Student: The target is a PIN domain-containing protein from Verrucomicrobiae: MKAARRAGTWTFPGKSMHLLDTDTCVEILRGNGKVITRRRGVYGPVVTTEITASELFYGAAKSKDPAGNRQVVLEFLRTLEVLPISLVGAQFFGGSKAQLEAAGQLIPDADLWIASIARAVRAKIVTGKSRHLSRIPGVECEDWIRG

The starting minibinder is: MKKKIKKKLERLFKWAKILFPKEDVEFFKKLVEKYNPKTKKDFREIYKEAKKSGNYDLENAILKLLEE

All structures and binding effects here are computed predictions, not measurements.

Could mutating the binder's Phe20 to Asn and Lys52 to Ile strengthen binding?

Tutor: No, predicted binding falls sharply. Phe20, in the loop after helix 1, packs against the target's Arg39 and Thr79; Asn only grazes Arg40, and the binder shifts. Position 52 makes no steady contact either way, so the lost ring is the likelier cause.

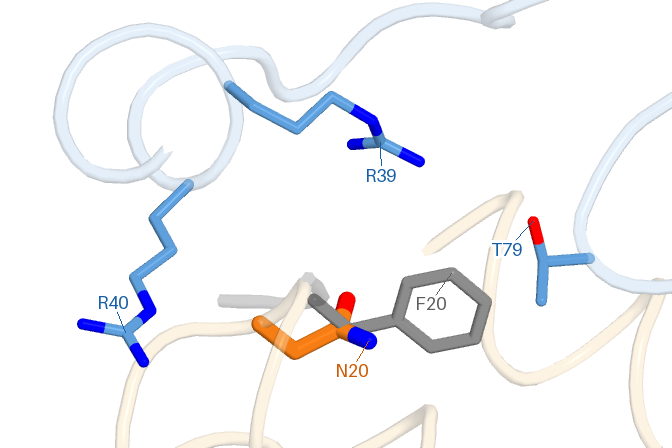
Phe20 to Asn near Arg39, Arg40 and Thr79, with the old side chain gray, the new orange and target residues blue. Only one of the repeated predictions is pictured each time, with dashes for its possible hydrogen bonds; only those that persist from model to model count as bonds in the text.

Student: True or false: Lys22 to Pro with Asp57 to Asn binds less tightly than the incumbent, our starting design.

Tutor: False; it is predicted to bind more tightly and becomes the incumbent. Pro22, in helix 2, adds packing against the target's Arg40. In helix 4, Asn57 replaces a salt bridge to the target's Arg39 with a hydrogen bond, and bonds to the backbone of Val42 instead of Val46. Either mutation could be responsible.

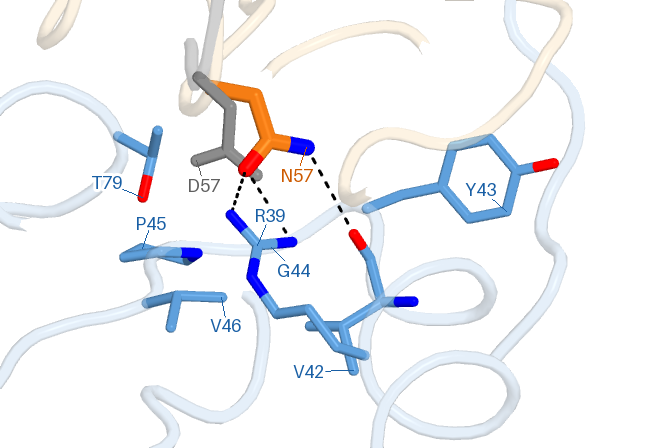
Asp57 to Asn, with target Arg39, Val42 and Val46.

Student: Should I expect Trp15 to Ala with Ser53 to Ala to change binding?

Tutor: Yes, for the worse, the predictions say. From helix 1, Trp15 covers the target's Leu29, Val72, Glu75, Phe76 and Thr79 and hydrogen-bonds to Glu75. Alanine's methyl group probably leaves that patch uncovered. Position 53 has no steady contact.

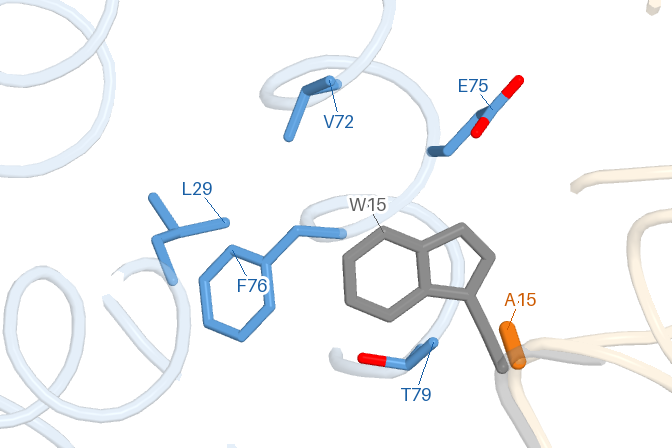
Trp15 to Ala, with target Leu29, Val72, Glu75, Phe76 and Thr79.

Student: Could Phe20 to Trp with Lys64 to Met boost binding?

Tutor: No, computed binding drops. Trp20 hydrogen-bonds to the target's Thr79 backbone but stops packing on Arg39. Met64, in helix 4, adds target Leu77 to its Arg78 contact. Three hydrogen bonds elsewhere disappear, perhaps outweighing those gains.

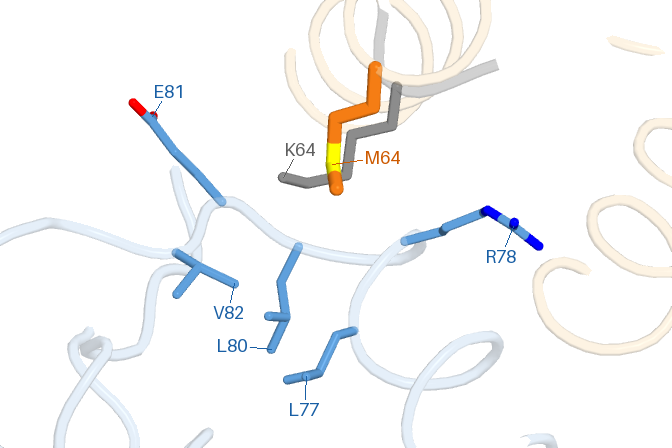
Lys64 to Met, with target Leu77 and Arg78.

Student: True or false: Lys17 to Asp with Asn57 to Arg weakens binding.

Tutor: True, and greatly, as modelled. Asp17, in helix 1, gains a backbone hydrogen bond with the target's Arg40. Arg57 reaches target Tyr43 and Gly44 but loses the bond to Arg39, whose positive charge may repel it. The binder's Phe20 and Pro21 also lose packing.

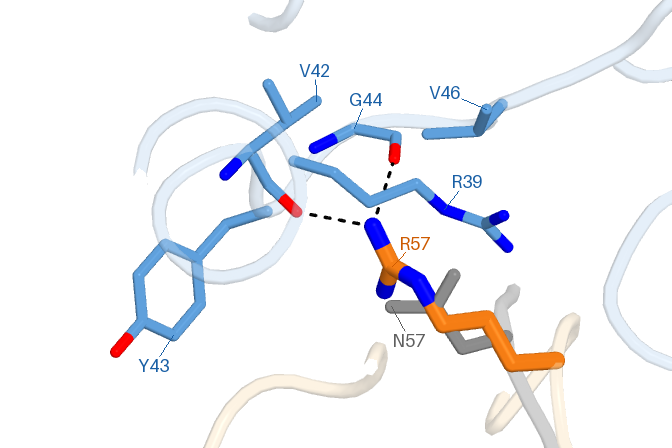
Asn57 to Arg, with target Arg39, Val42, Tyr43 and Gly44.

Student: Would Lys8 to Ile with Asn60 to Lys leave binding intact?

Tutor: No, predicted binding worsens. Ile8, in helix 1, removes a like charge near the target's Arg78. Lys60, in helix 4, forms a salt bridge with target Glu81 but gives up hydrogen bonds to the Arg78 and Leu80 backbone. Better charge pairing apparently isn't enough.

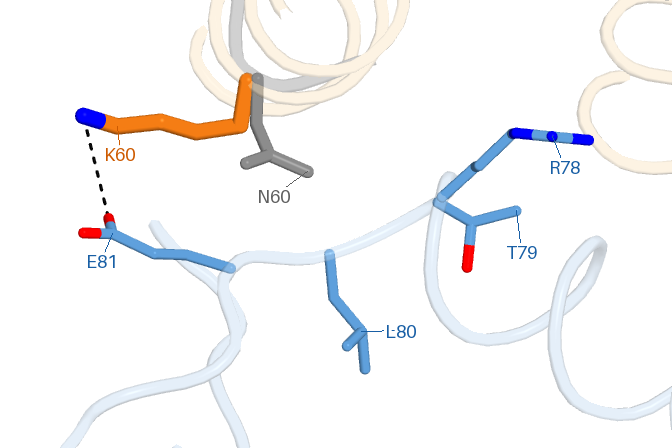
Asn60 to Lys, with target Arg78, Leu80 and Glu81.

Student: Could Leu19 to Glu with Glu23 to Ile tighten binding?

Tutor: No, predicted binding is far weaker, with no reliable placement of the binder. In the incumbent, Leu19 of helix 1 nestles among the target's Ile28, Ile36, Arg39, Phe76 and Thr79, where burying a charge is probably costly. Isoleucine also cannot reproduce Glu23's hydrogen bond from helix 2 to target Tyr43.

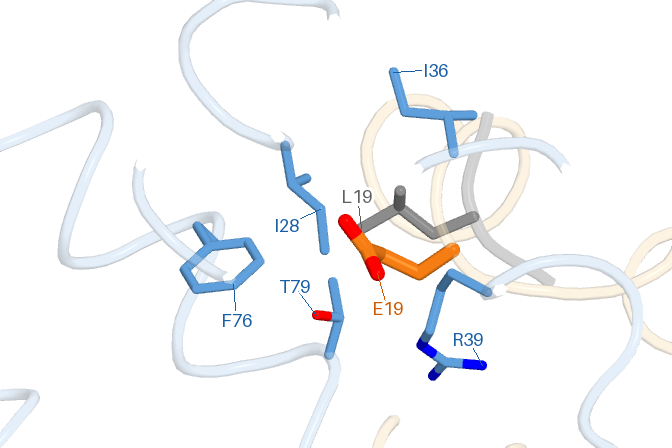
Leu19 to Glu, overlaid on the earlier pose, with target Ile28, Ile36 and Phe76.

Student: True or false: Asp24 to Ser with Ser53 to Lys binds less tightly.

Tutor: True, by prediction. Asp24, in helix 2, loses its salt bridge to the target's Arg5, and serine merely brushes Tyr43. Lys53 finds no steady partner, while the binder's Asn60 loses its bonds to the target backbone.

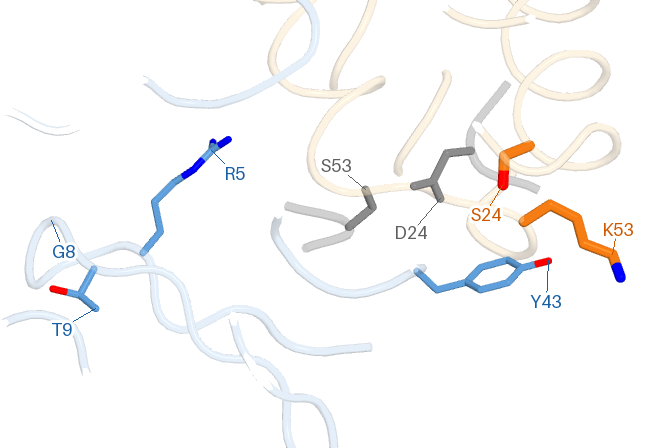
Asp24 to Ser and Ser53 to Lys, with target Arg5 and Tyr43.

Student: Should I expect Lys8 to Tyr with Pro21 to Leu to change binding?

Tutor: Yes, expect it to be much worse. Pro21, in the loop, rests on the target's Arg40 and Tyr43; leucine keeps only Arg40, and the binder moves. Tyr8 makes no steady contact. Proline's rigidity may hold this loop in shape.

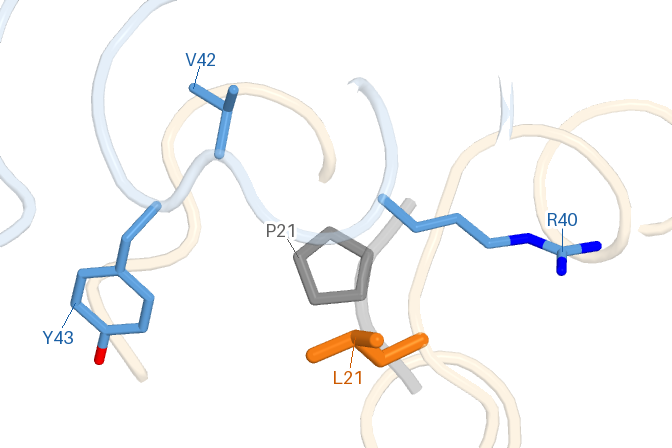
Pro21 to Leu, with target Arg40 and Tyr43.

Student: Could Phe20 to His with Asp24 to Tyr improve binding?

Tutor: No, modelled binding drops steeply. The more polar His20 hardly reaches the target's Arg39 and Arg40, and Tyr24 trades the Arg5 salt bridge for packing on Tyr43. The binder shifts, and its Leu19 loses hydrophobic contacts.

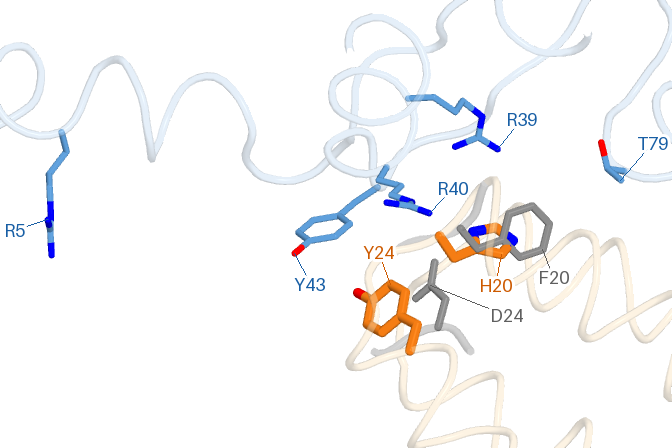
Phe20 to His and Asp24 to Tyr, with target Arg5, Arg39, Arg40 and Tyr43.

Student: True or false: Leu19 to Phe with Pro21 to Ser loosens binding.

Tutor: True; predicted binding is far poorer, and no trustworthy pose emerges. Phenylalanine may crowd leucine's pocket, or serine may loosen the loop, but there are no contacts to judge by.

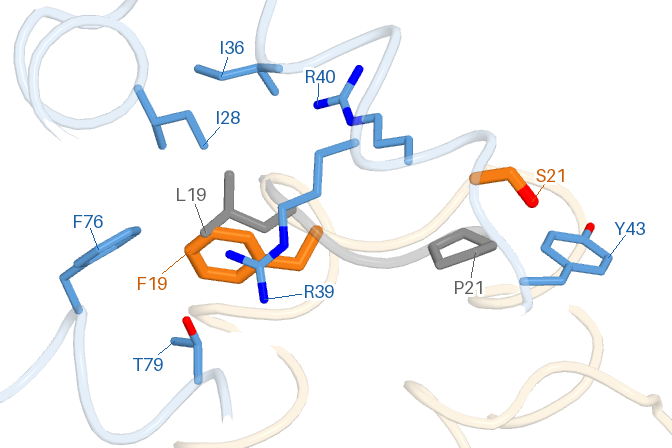
Leu19 to Phe and Pro21 to Ser, with target Ile28, Ile36, Tyr43 and Phe76.

Student: Would Arg11 to Ser with Lys64 to Asn change binding?

Tutor: Yes, for the better in prediction, making this candidate the incumbent. In helix 1, Ser11 still touches the target's Glu75, while the binder's Lys14 takes over the salt bridge. Asn64 keeps packing on target Arg78 and adds hydrogen bonds to the Arg78 and Leu80 backbone, which suits a short amide. Neither mutation is tested alone.

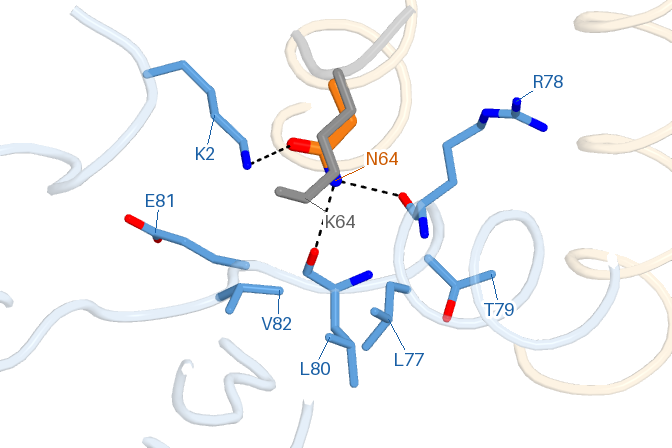
Lys64 to Asn, with target Arg78 and Leu80.

Student: Could Lys8 to Gln with Asn60 to Ala boost binding?

Tutor: Yes, predicted binding rises, and both mutations carry forward. Asn60 now only skims the target, whereas alanine packs on its Leu80. With Asn64 bonding to that backbone, position 60 may no longer need an amide. Gln8, like lysine, scarcely meets target Arg78, but carries no charge.

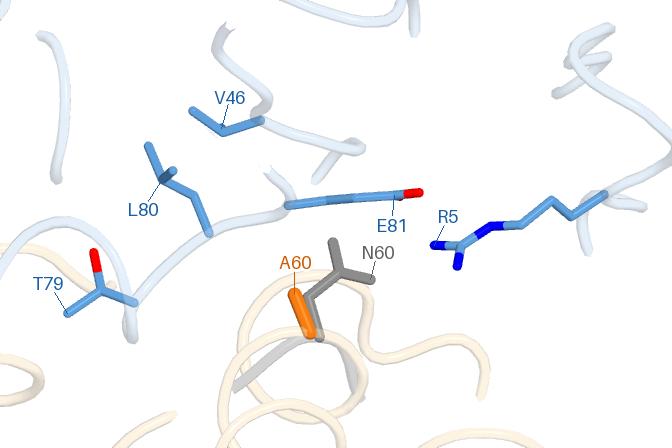
Asn60 to Ala, with target Leu80 and Glu81.

Student: True or false: Lys2 to Ser with Tyr56 to His weakens binding.

Tutor: False; computed binding is roughly equal, so the incumbent stays. In helix 4, His56 loses the target's Phe12 but keeps Gly44 and Pro45, so a smaller ring seems adequate. Position 2 has no steady contact.

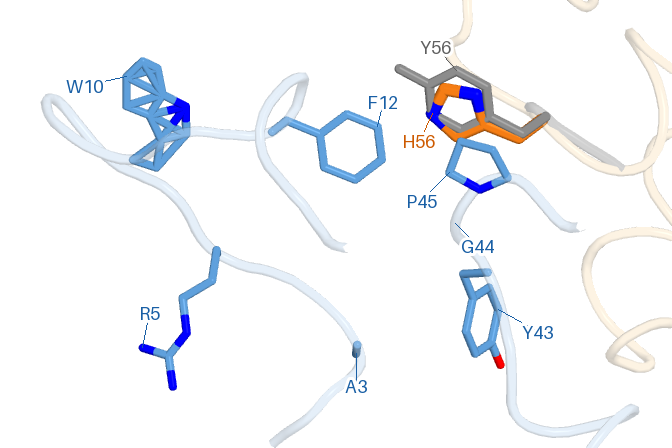
Tyr56 to His, with target Phe12, Gly44 and Pro45.

Student: Should I expect Phe20 to Asp with Pro21 to Tyr to leave binding intact?

Tutor: No, expect a large loss. Despite its opposite charge, Asp20 only grazes the target's Arg39 and Arg40. Tyr21 keeps target Tyr43 but loses Arg40. This loop seems to need close packing more than charge.

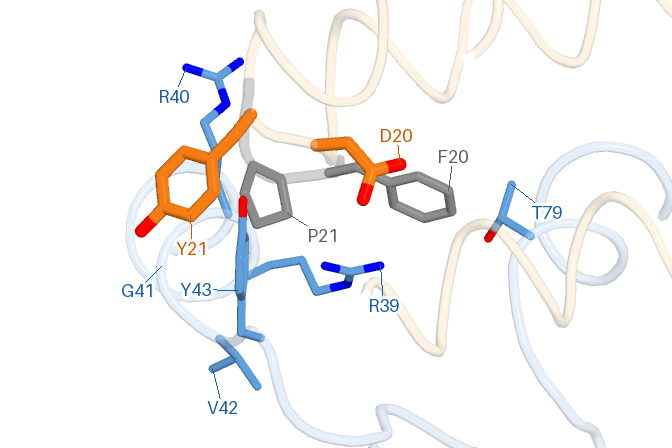
Phe20 to Asp and Pro21 to Tyr, with target Arg39, Arg40 and Tyr43.

Student: Could Trp15 to Gln with Phe20 to Ser strengthen binding?

Tutor: No, predicted binding plunges. Gln15 retains the target's Glu75 and Thr79 but leaves Leu29, Val72 and Phe76, and Ser20 just brushes Arg40. These polar residues probably cannot replace the rings' broad surfaces.

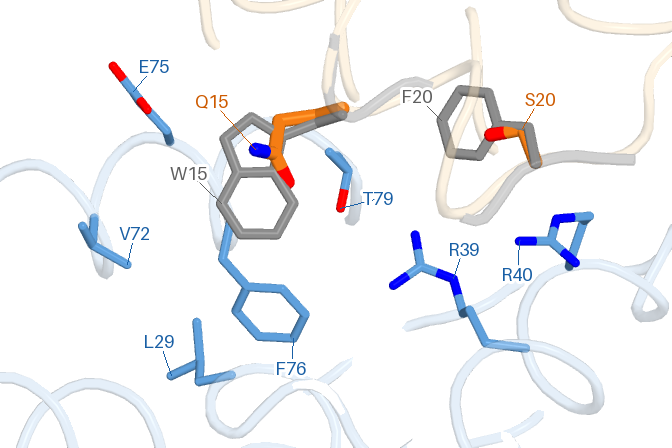
Trp15 to Gln and Phe20 to Ser, with target Leu29, Arg39, Val72 and Phe76.

Student: True or false: Pro21 to Glu with Tyr56 to Arg binds less tightly.

Tutor: True, far less tightly as modelled. Glu21 keeps the target's Arg40 but loses Tyr43, and Arg56 retains only Pro45. The binder's Glu23 also loses its hydrogen bond to target Tyr43, suggesting a disturbed loop.

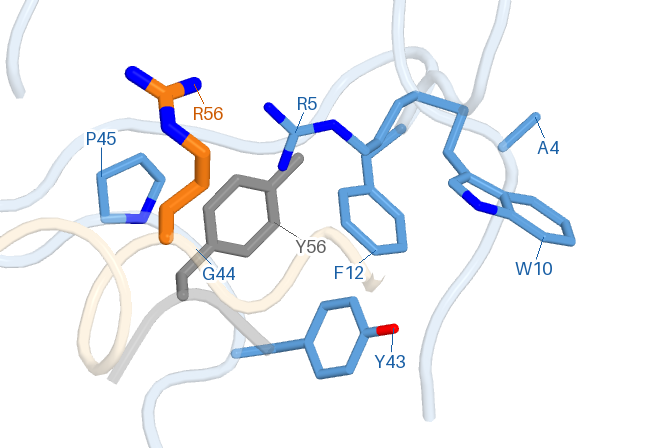
Tyr56 to Arg, with target Phe12, Gly44 and Pro45.

Student: Would Ile18 to Val with Lys52 to Arg change binding?

Tutor: No, predicted binding stays about level, and the incumbent remains. In helix 1, valine preserves packing on the target's Ile36 and adds a backbone hydrogen bond with Arg40. Position 52 still has no steady contact.

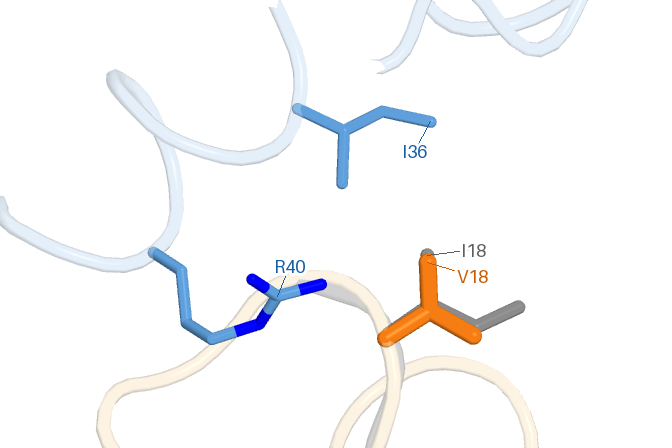
Ile18 to Val, with target Ile36 and Arg40.

Student: Which design is best overall?

Tutor: The one carrying Gln8, Ser11, Pro22, Asn57, Ala60 and Asn64, predicted to bind far better than the start, with a confidently modelled interface: MKKKIKKQLESLFKWAKILFPPEDVEFFKKLVEKYNPKTKKDFREIYKEAKKSGNYNLEAAILNLLEE

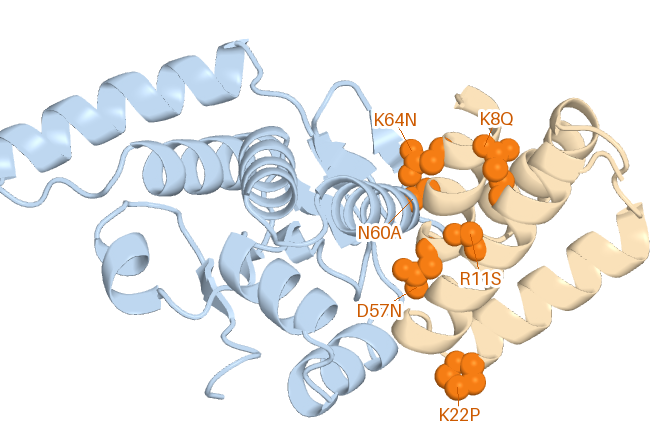
The final complex, with the target pale blue, the binder pale orange and mutated side chains as orange spheres.

Student: What does this target want from a binder?

Tutor: Mutations come in pairs, so individual roles are inferred. The predictions favor a hydrophobic core of binder Trp15, Leu19 and Phe20 over the target's surface around Arg39, Phe76 and Thr79, with Pro21 against Arg40 and Tyr43. Binder position 18 accepts isoleucine or valine, and 56 tyrosine or histidine.

Around that core, they favor short amides at binder positions 57 and 64 for bonding to target backbone, and alanine at 60 alongside Asn64. Retain the binder's Lys14, Glu23 and Glu68, which pair with the target's Glu75, Tyr43 and Arg78. Avoid shrinking Trp15, replacing Leu19, Phe20 or Pro21, or putting arginine at 57 beside the target's Arg39.